User: The target is a DUF2188 domain-containing protein from the Terrabacteria group: MLSDMEYRADLYAAGDVYKDRERYYARNEVEAVDAARQLVVAHGLDHAVLYATDGNGHARRITKVGAEQ

The starting nanobody is: QVQLQESGGGLVQPGGSLRLSCAASGFTISDDDMSWVRQAPGEGREWVSTIRKGGGRTYYADSVEGRFTIARDNVKNTLYLLMDSLKSDDTAVYYCARIRISRGGRLRLYWGQGTQVTVSS

How does it sit on the target?

Reply: The prediction finds no reliable placement for it. Every structure and outcome here reflects a model's view of the interface rather than a laboratory measurement. Numbering is sequential along each chain, and residues are the binder's unless assigned to the target. Each step is compared with the parent, the best design so far.

User: What's the likely effect of Asp33 to Asn in CDR1, which has no defined contacts yet?

Reply: Likely a loss in binding. The substitution removes a negative charge, but neither design docks reliably, so contacts cannot explain it.

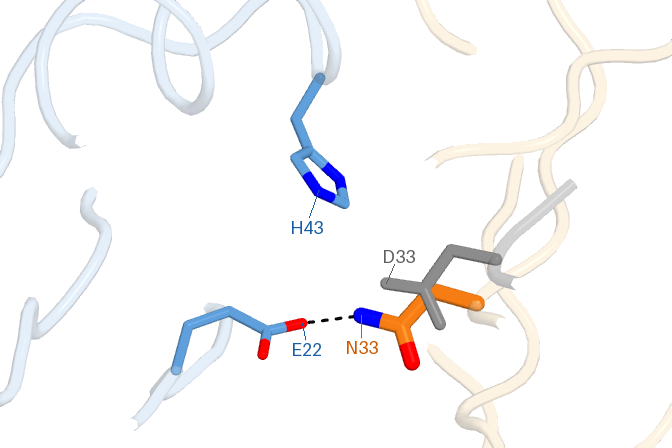
Asp33 to Asn near target Glu22 and His43, with the old side chain gray, the new orange and target residues blue. Throughout, dashed lines are the polar contacts of just the one model drawn; the text goes by what most predictions agree on, which may be fewer bonds.

User: True or false: Asp33 to Ser with Leu109 to Gln in CDR3, again from the unplaced start, changes binding very little.

Reply: True in the prediction, so the start remains the parent. Ser33 finds no consistent partner, and Gln109 only grazes target Ala42.

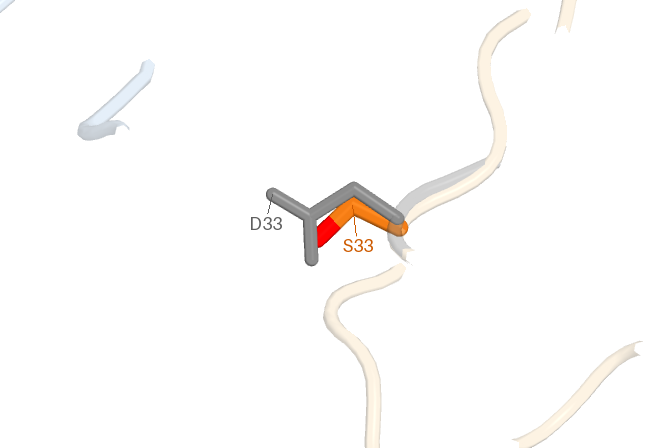
Asp33 to Ser, with the old binder overlaid on the new pose.

User: True or false: Arg57 to Lys in CDR2 with Leu109 to Gln, both without defined contacts in the parent, would favor binding.

Reply: True, by a large predicted margin, and this becomes the parent. Lys57 hydrogen-bonds to the backbone of target Lys19 and lies against target Asp20, forming a salt bridge. Gln109 just brushes target Ala42. The contacts suggest lysine matters more, though neither substitution is tested alone.

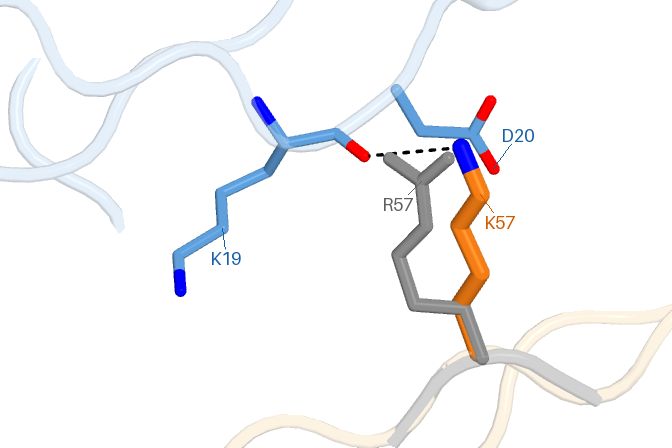
Overlay of Arg57 to Lys beside target Lys19 and Asp20.

User: Tyr59 in CDR2 rests on target Lys19, and Gly105 in CDR3 pairs backbones with target Tyr25. True or false: Tyr59 to Arg with Gly105 to Asn weakens binding.

Reply: True, predicted binding is much weaker, with no dependable pose. Arginine may repel the target's lysine, or asparagine may strain the backbone pairing.

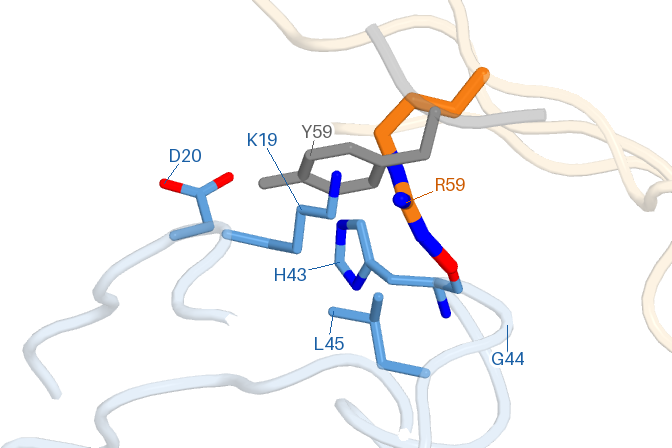
Tyr59 to Arg near target Lys19, Asp20 and His43.

User: Arg52 in CDR2 forms salt bridges with target Asp20 and Glu22. What's the likely effect of Arg52 to Gln with Gly105 to Leu?

Reply: Likely a large loss, and the placement becomes uncertain. Neutral glutamine cannot form those bridges, though leucine may also contribute.

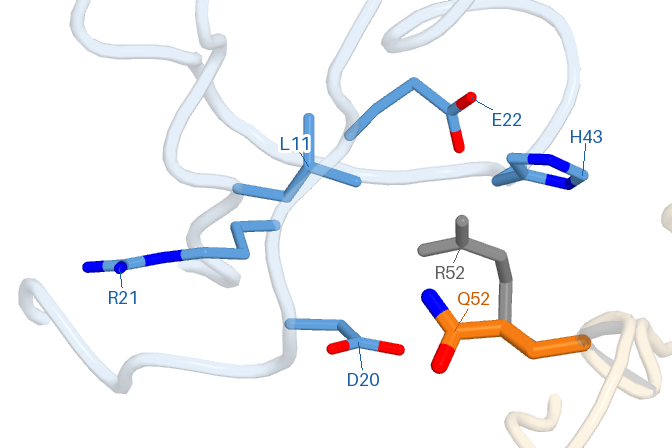
Overlay of Arg52 to Gln near target Asp20 and Glu22.

User: Neighboring Lys53 also bridges to target Glu22. True or false: Arg52 to Lys with Lys53 to His changes binding very little.

Reply: False; modelled binding deteriorates sharply, leaving no clear pose. Both side chains shorten and histidine is mostly uncharged, which probably suits the acidic patch poorly.

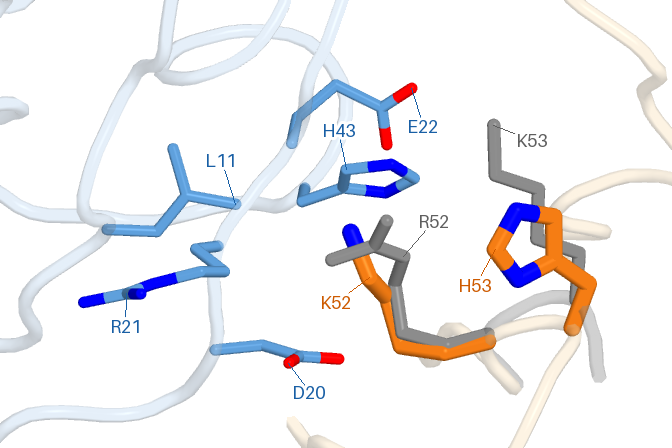
Overlay of Arg52 to Lys and Lys53 to His near target Asp20 and Glu22.

User: True or false: Arg52 to Met alone, at that double salt bridge, would favor binding.

Reply: False; it is predicted to disfavor binding strongly, and docking becomes unreliable. Methionine is long but neutral, so length without arginine's charged tip appears insufficient.

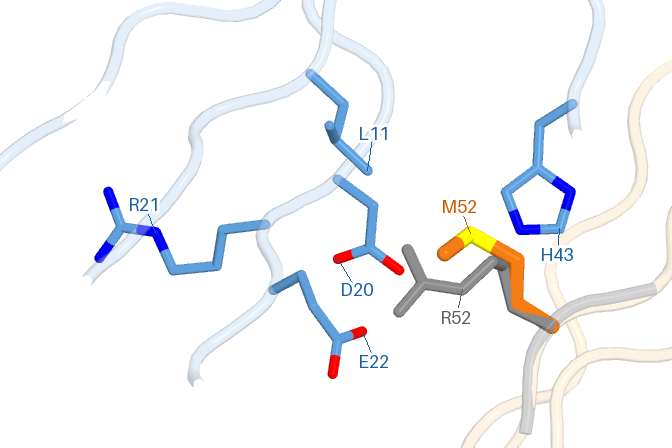
Overlay of Arg52 to Met near target Asp20, Arg21 and Glu22.

User: Ser35 in CDR1 skims target Ala42 and His43, while Thr50 in CDR2 presses against that histidine and hydrogen-bonds to it. True or false: Ser35 to Gly with Thr50 to Val weakens binding.

Reply: True, it is computed to be far weaker. Gly35 has no lasting contact, Val50 keeps the packing without the hydrogen bond, and Ile101 in CDR3 loses target Ala35. Valine resembles threonine in shape, so the missing hydroxyl is a plausible cause, although glycine could also loosen the site.

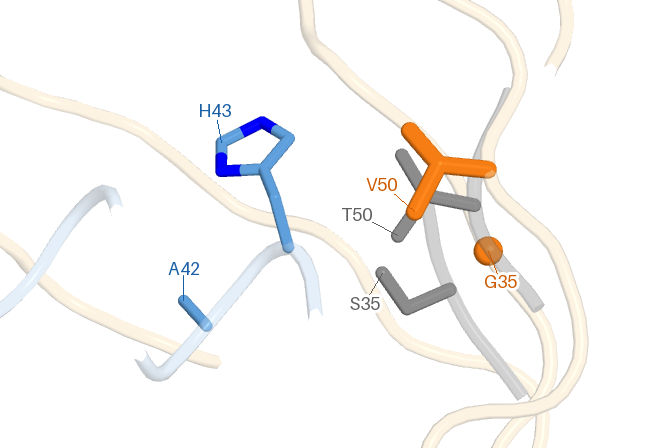
Thr50 to Val and Ser35 to Gly beside target Ala42 and His43.

User: Lys53 and Lys57 pair with target Glu22 and Asp20, respectively. What's the likely effect of Lys53 to Asp with Lys57 to Arg?

Reply: Likely a steep loss, without a trustworthy pose. Aspartate probably repels target Glu22, and arginine may add to the cost.

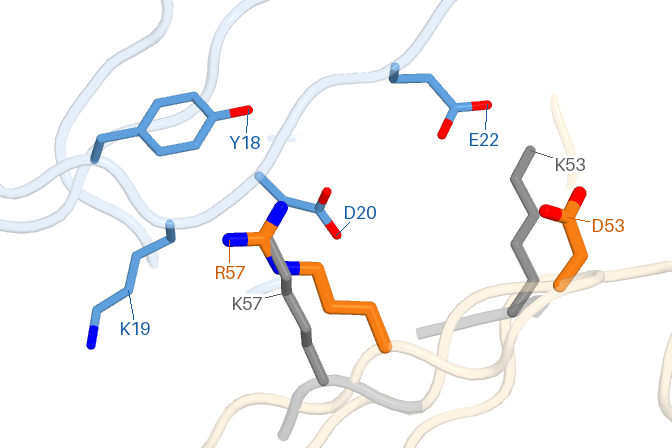
Lys57 to Arg and Lys53 to Asp near target Lys19, Asp20 and Glu22.

User: Gly55 in CDR2 has no regular partner. True or false: Gly55 to Ser with Lys57 to Arg changes binding very little.

Reply: False; predicted binding deteriorates. Ser55 grazes target Asp20. Arg57 keeps the hydrogen bond and salt bridge but stops packing against that aspartate, and Ile101 loses target Ala35. Lysine may simply fit more snugly, though serine's share is unknown.

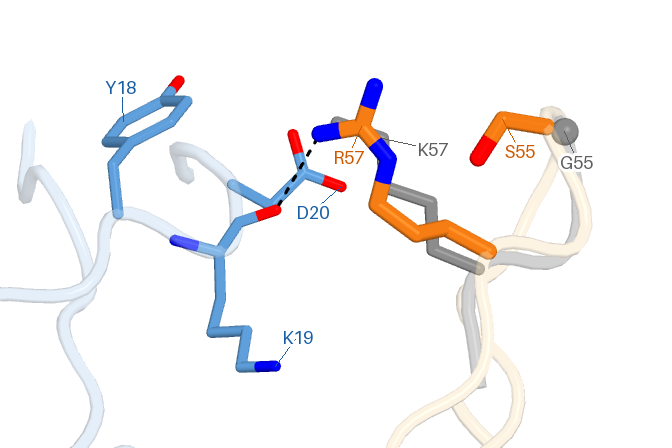
Lys57 to Arg and Gly55 to Ser near target Tyr18, Lys19 and Asp20.

User: In CDR3, Ile99 leans on target Ala42, and the Gly104 backbone hydrogen-bonds to target Asp4 and Arg27. True or false: Ile99 to Gly with Gly104 to His would favor binding.

Reply: False; expected binding falls greatly, and no firm placement remains. Glycine removes a hydrophobic side chain, while histidine may crowd a close backbone approach.

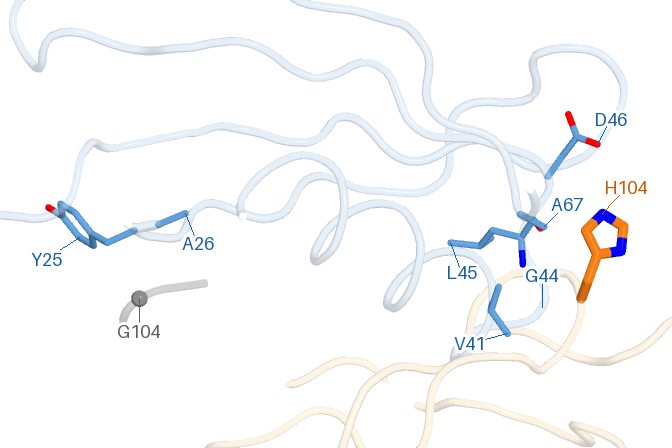
Overlay of Gly104 to His with target residues including Tyr25 and Ala26.

User: True or false: Arg52 to Asn with Ile99 to Arg, at the contacts with the target's acidic pair and its Ala42, weakens binding.

Reply: True, severely in the model, which cannot settle on a pose. Plausibly, charge is lost where it has partners and added where nonpolar packing fits better.

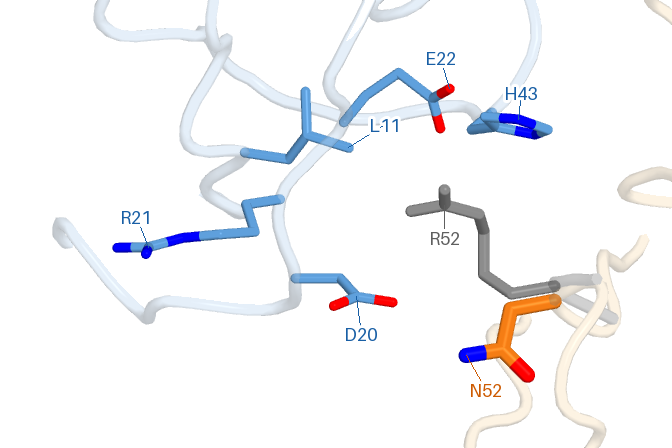
Overlay of Arg52 to Asn near target Asp20 and Glu22.

User: What's the likely effect of Lys53 to Asn with Gly105 to Leu, where the parent holds target Glu22 and Tyr25?

Reply: Likely a large loss, with the docking unresolved. Either a missing salt bridge or added bulk at the backbone pairing could be responsible.

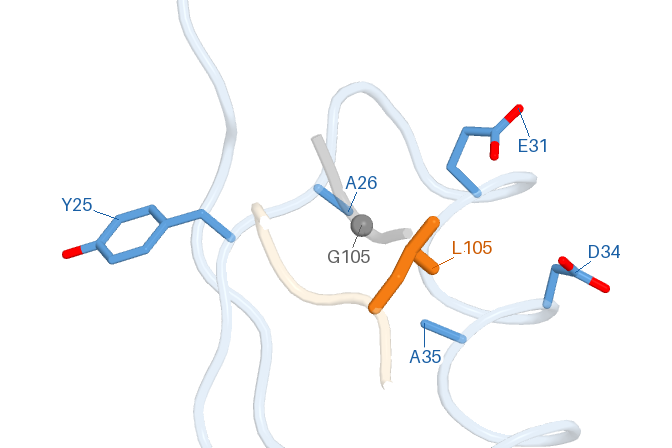
Overlay of Gly105 to Leu near target Tyr25, Ala26 and Glu31.

User: True or false: Arg52 to Lys alone, keeping the charge that meets target Asp20 and Glu22, changes binding very little.

Reply: False; computed binding deteriorates greatly. Lys52 retains both bridges and Ile101 gains target Leu39, but Asp33 and Thr50 lose their hydrogen bonds to target His43, and Asp33 its packing there. Arginine's broad, flat tip seems to position the surrounding interface in a way charge alone cannot.

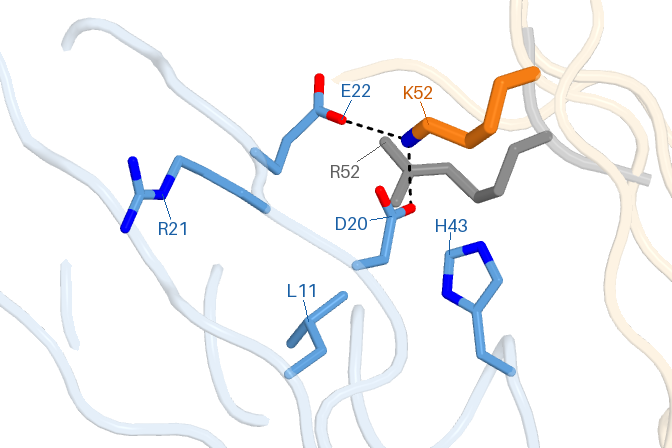
Arg52 to Lys near target Asp20, Glu22 and His43.

User: True or false: Lys57 to Arg with Gly105 to Leu, at the contacts with target Lys19, Asp20 and Tyr25, would favor binding.

Reply: False; the prediction is far poorer and gives no convincing pose. Every Gly105 replacement fares badly, suggesting little room there, but each comes with a second substitution.

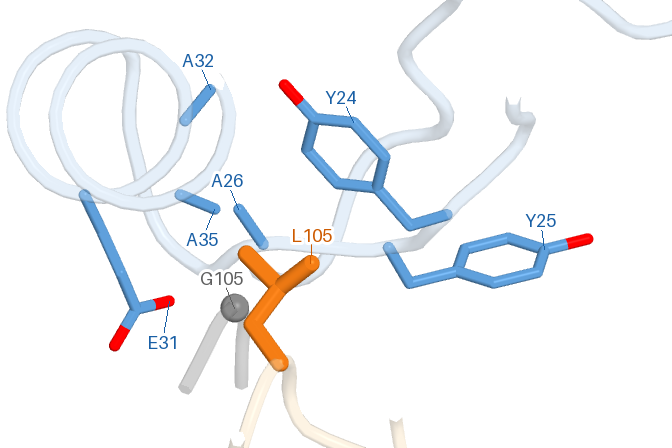
Gly105 to Leu near target Tyr24, Tyr25 and Ala26.

User: Ser35 scarcely reaches target Ala42 and His43, and Leu107 in CDR3 lies against target Gln38 and Leu39. True or false: Ser35 to Leu with Leu107 to Phe weakens binding.

Reply: False, it is predicted to bind more strongly and becomes the parent. Leu35 sits against target Ala42, and Phe107 keeps both of leucine's partners. Ile99 gains target His43, and Ile101 gains target Leu39. Larger hydrophobic side chains probably fill space along this helix, with the credit belonging to the pair.

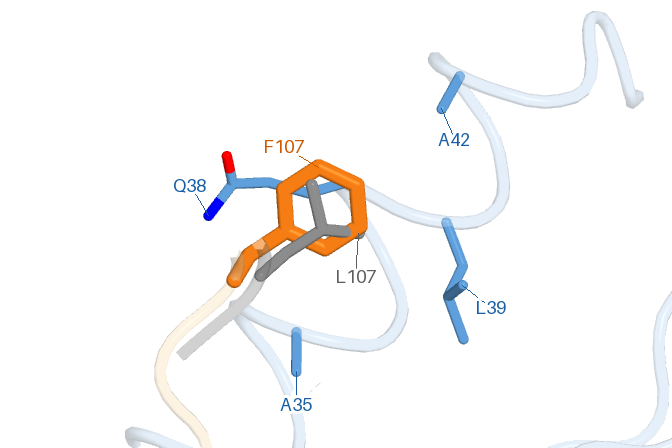
Leu107 to Phe beside target Ala35, Gln38, Leu39 and Ala42.

User: Besides its bridges, Arg52 now hydrogen-bonds to the backbone of target Arg21, and Ile99 touches target His43. What's the likely effect of Arg52 to Ser with Ile99 to Leu?

Reply: Likely a major loss, with no secure placement. Serine is short and neutral, and the result matches every other Arg52 replacement, though leucine's different branching may matter too.

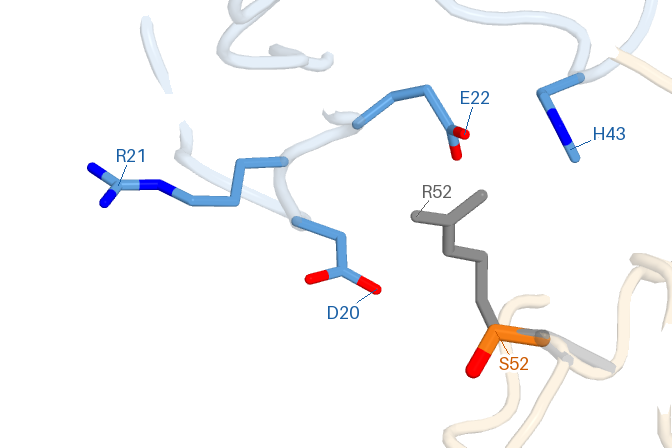
Overlay of Arg52 to Ser near target Asp20, Arg21 and Glu22.

User: In this parent, Tyr59 rests against target His43. True or false: Tyr59 to Phe changes binding very little.

Reply: False; predicted binding improves, and the substitution is kept. Phe59 lies against target Lys19. Losing the hydroxyl may let the ring settle along that lysine's nonpolar stem.

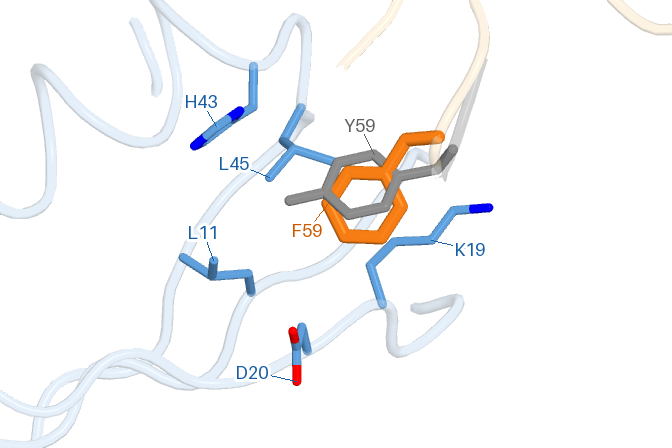
Tyr59 to Phe near target Lys19, His43 and Leu45.

User: Which design is best overall?

Reply: The one carrying Ser35 to Leu, Arg57 to Lys, Tyr59 to Phe, Leu107 to Phe and Leu109 to Gln. It has a well-defined modelled interface and is predicted to bind far better than the start: QVQLQESGGGLVQPGGSLRLSCAASGFTISDDDMLWVRQAPGEGREWVSTIRKGGGKTFYADSVEGRFTIARDNVKNTLYLLMDSLKSDDTAVYYCARIRISRGGRFRQYWGQGTQVTVSS

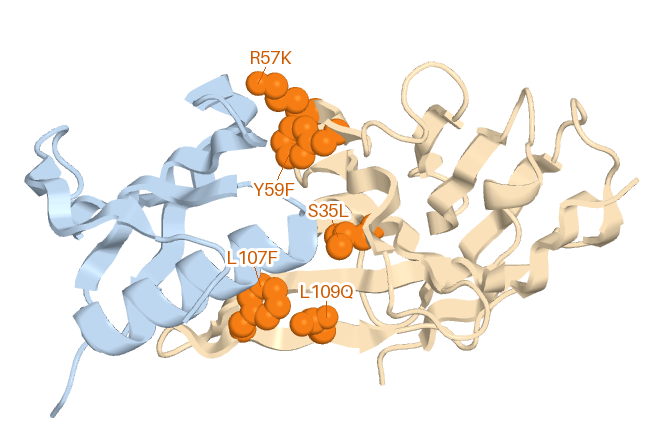
The final complex, with the target pale blue, the binder pale orange and side chains that differ from the start as orange spheres.

User: What does this target want from a binder?

Reply: The predictions favor positive CDR2 side chains facing the target strand that bears Asp20 and Glu22. The firmest preference is Arg52, where even lysine falls well short. Lys53 bridges to target Glu22, while Lys57 holds the backbone of target Lys19 and lies against target Asp20. Beside them, position 59 does better with phenylalanine than tyrosine.

Along the target helix from Ala35 to His43, they favor hydrophobic cover from Leu35, framework Trp47, Ile99, Ile101 and Phe107, plus hydrogen bonds from Asp33 and Thr50 to target His43. They also favor keeping Gly104 and Gly105, whose backbones pair with target Arg27 and Tyr25.

Above all, the predictions argue against replacing Arg52, and they also disfavor asparagine at 33. With less certainty, because the substitutions come in pairs, they warn against losing the positive charge at 53, the hydroxyl at 50 or the isoleucine at 99, putting arginine at 57 or 59, and adding bulk at 104 or 105.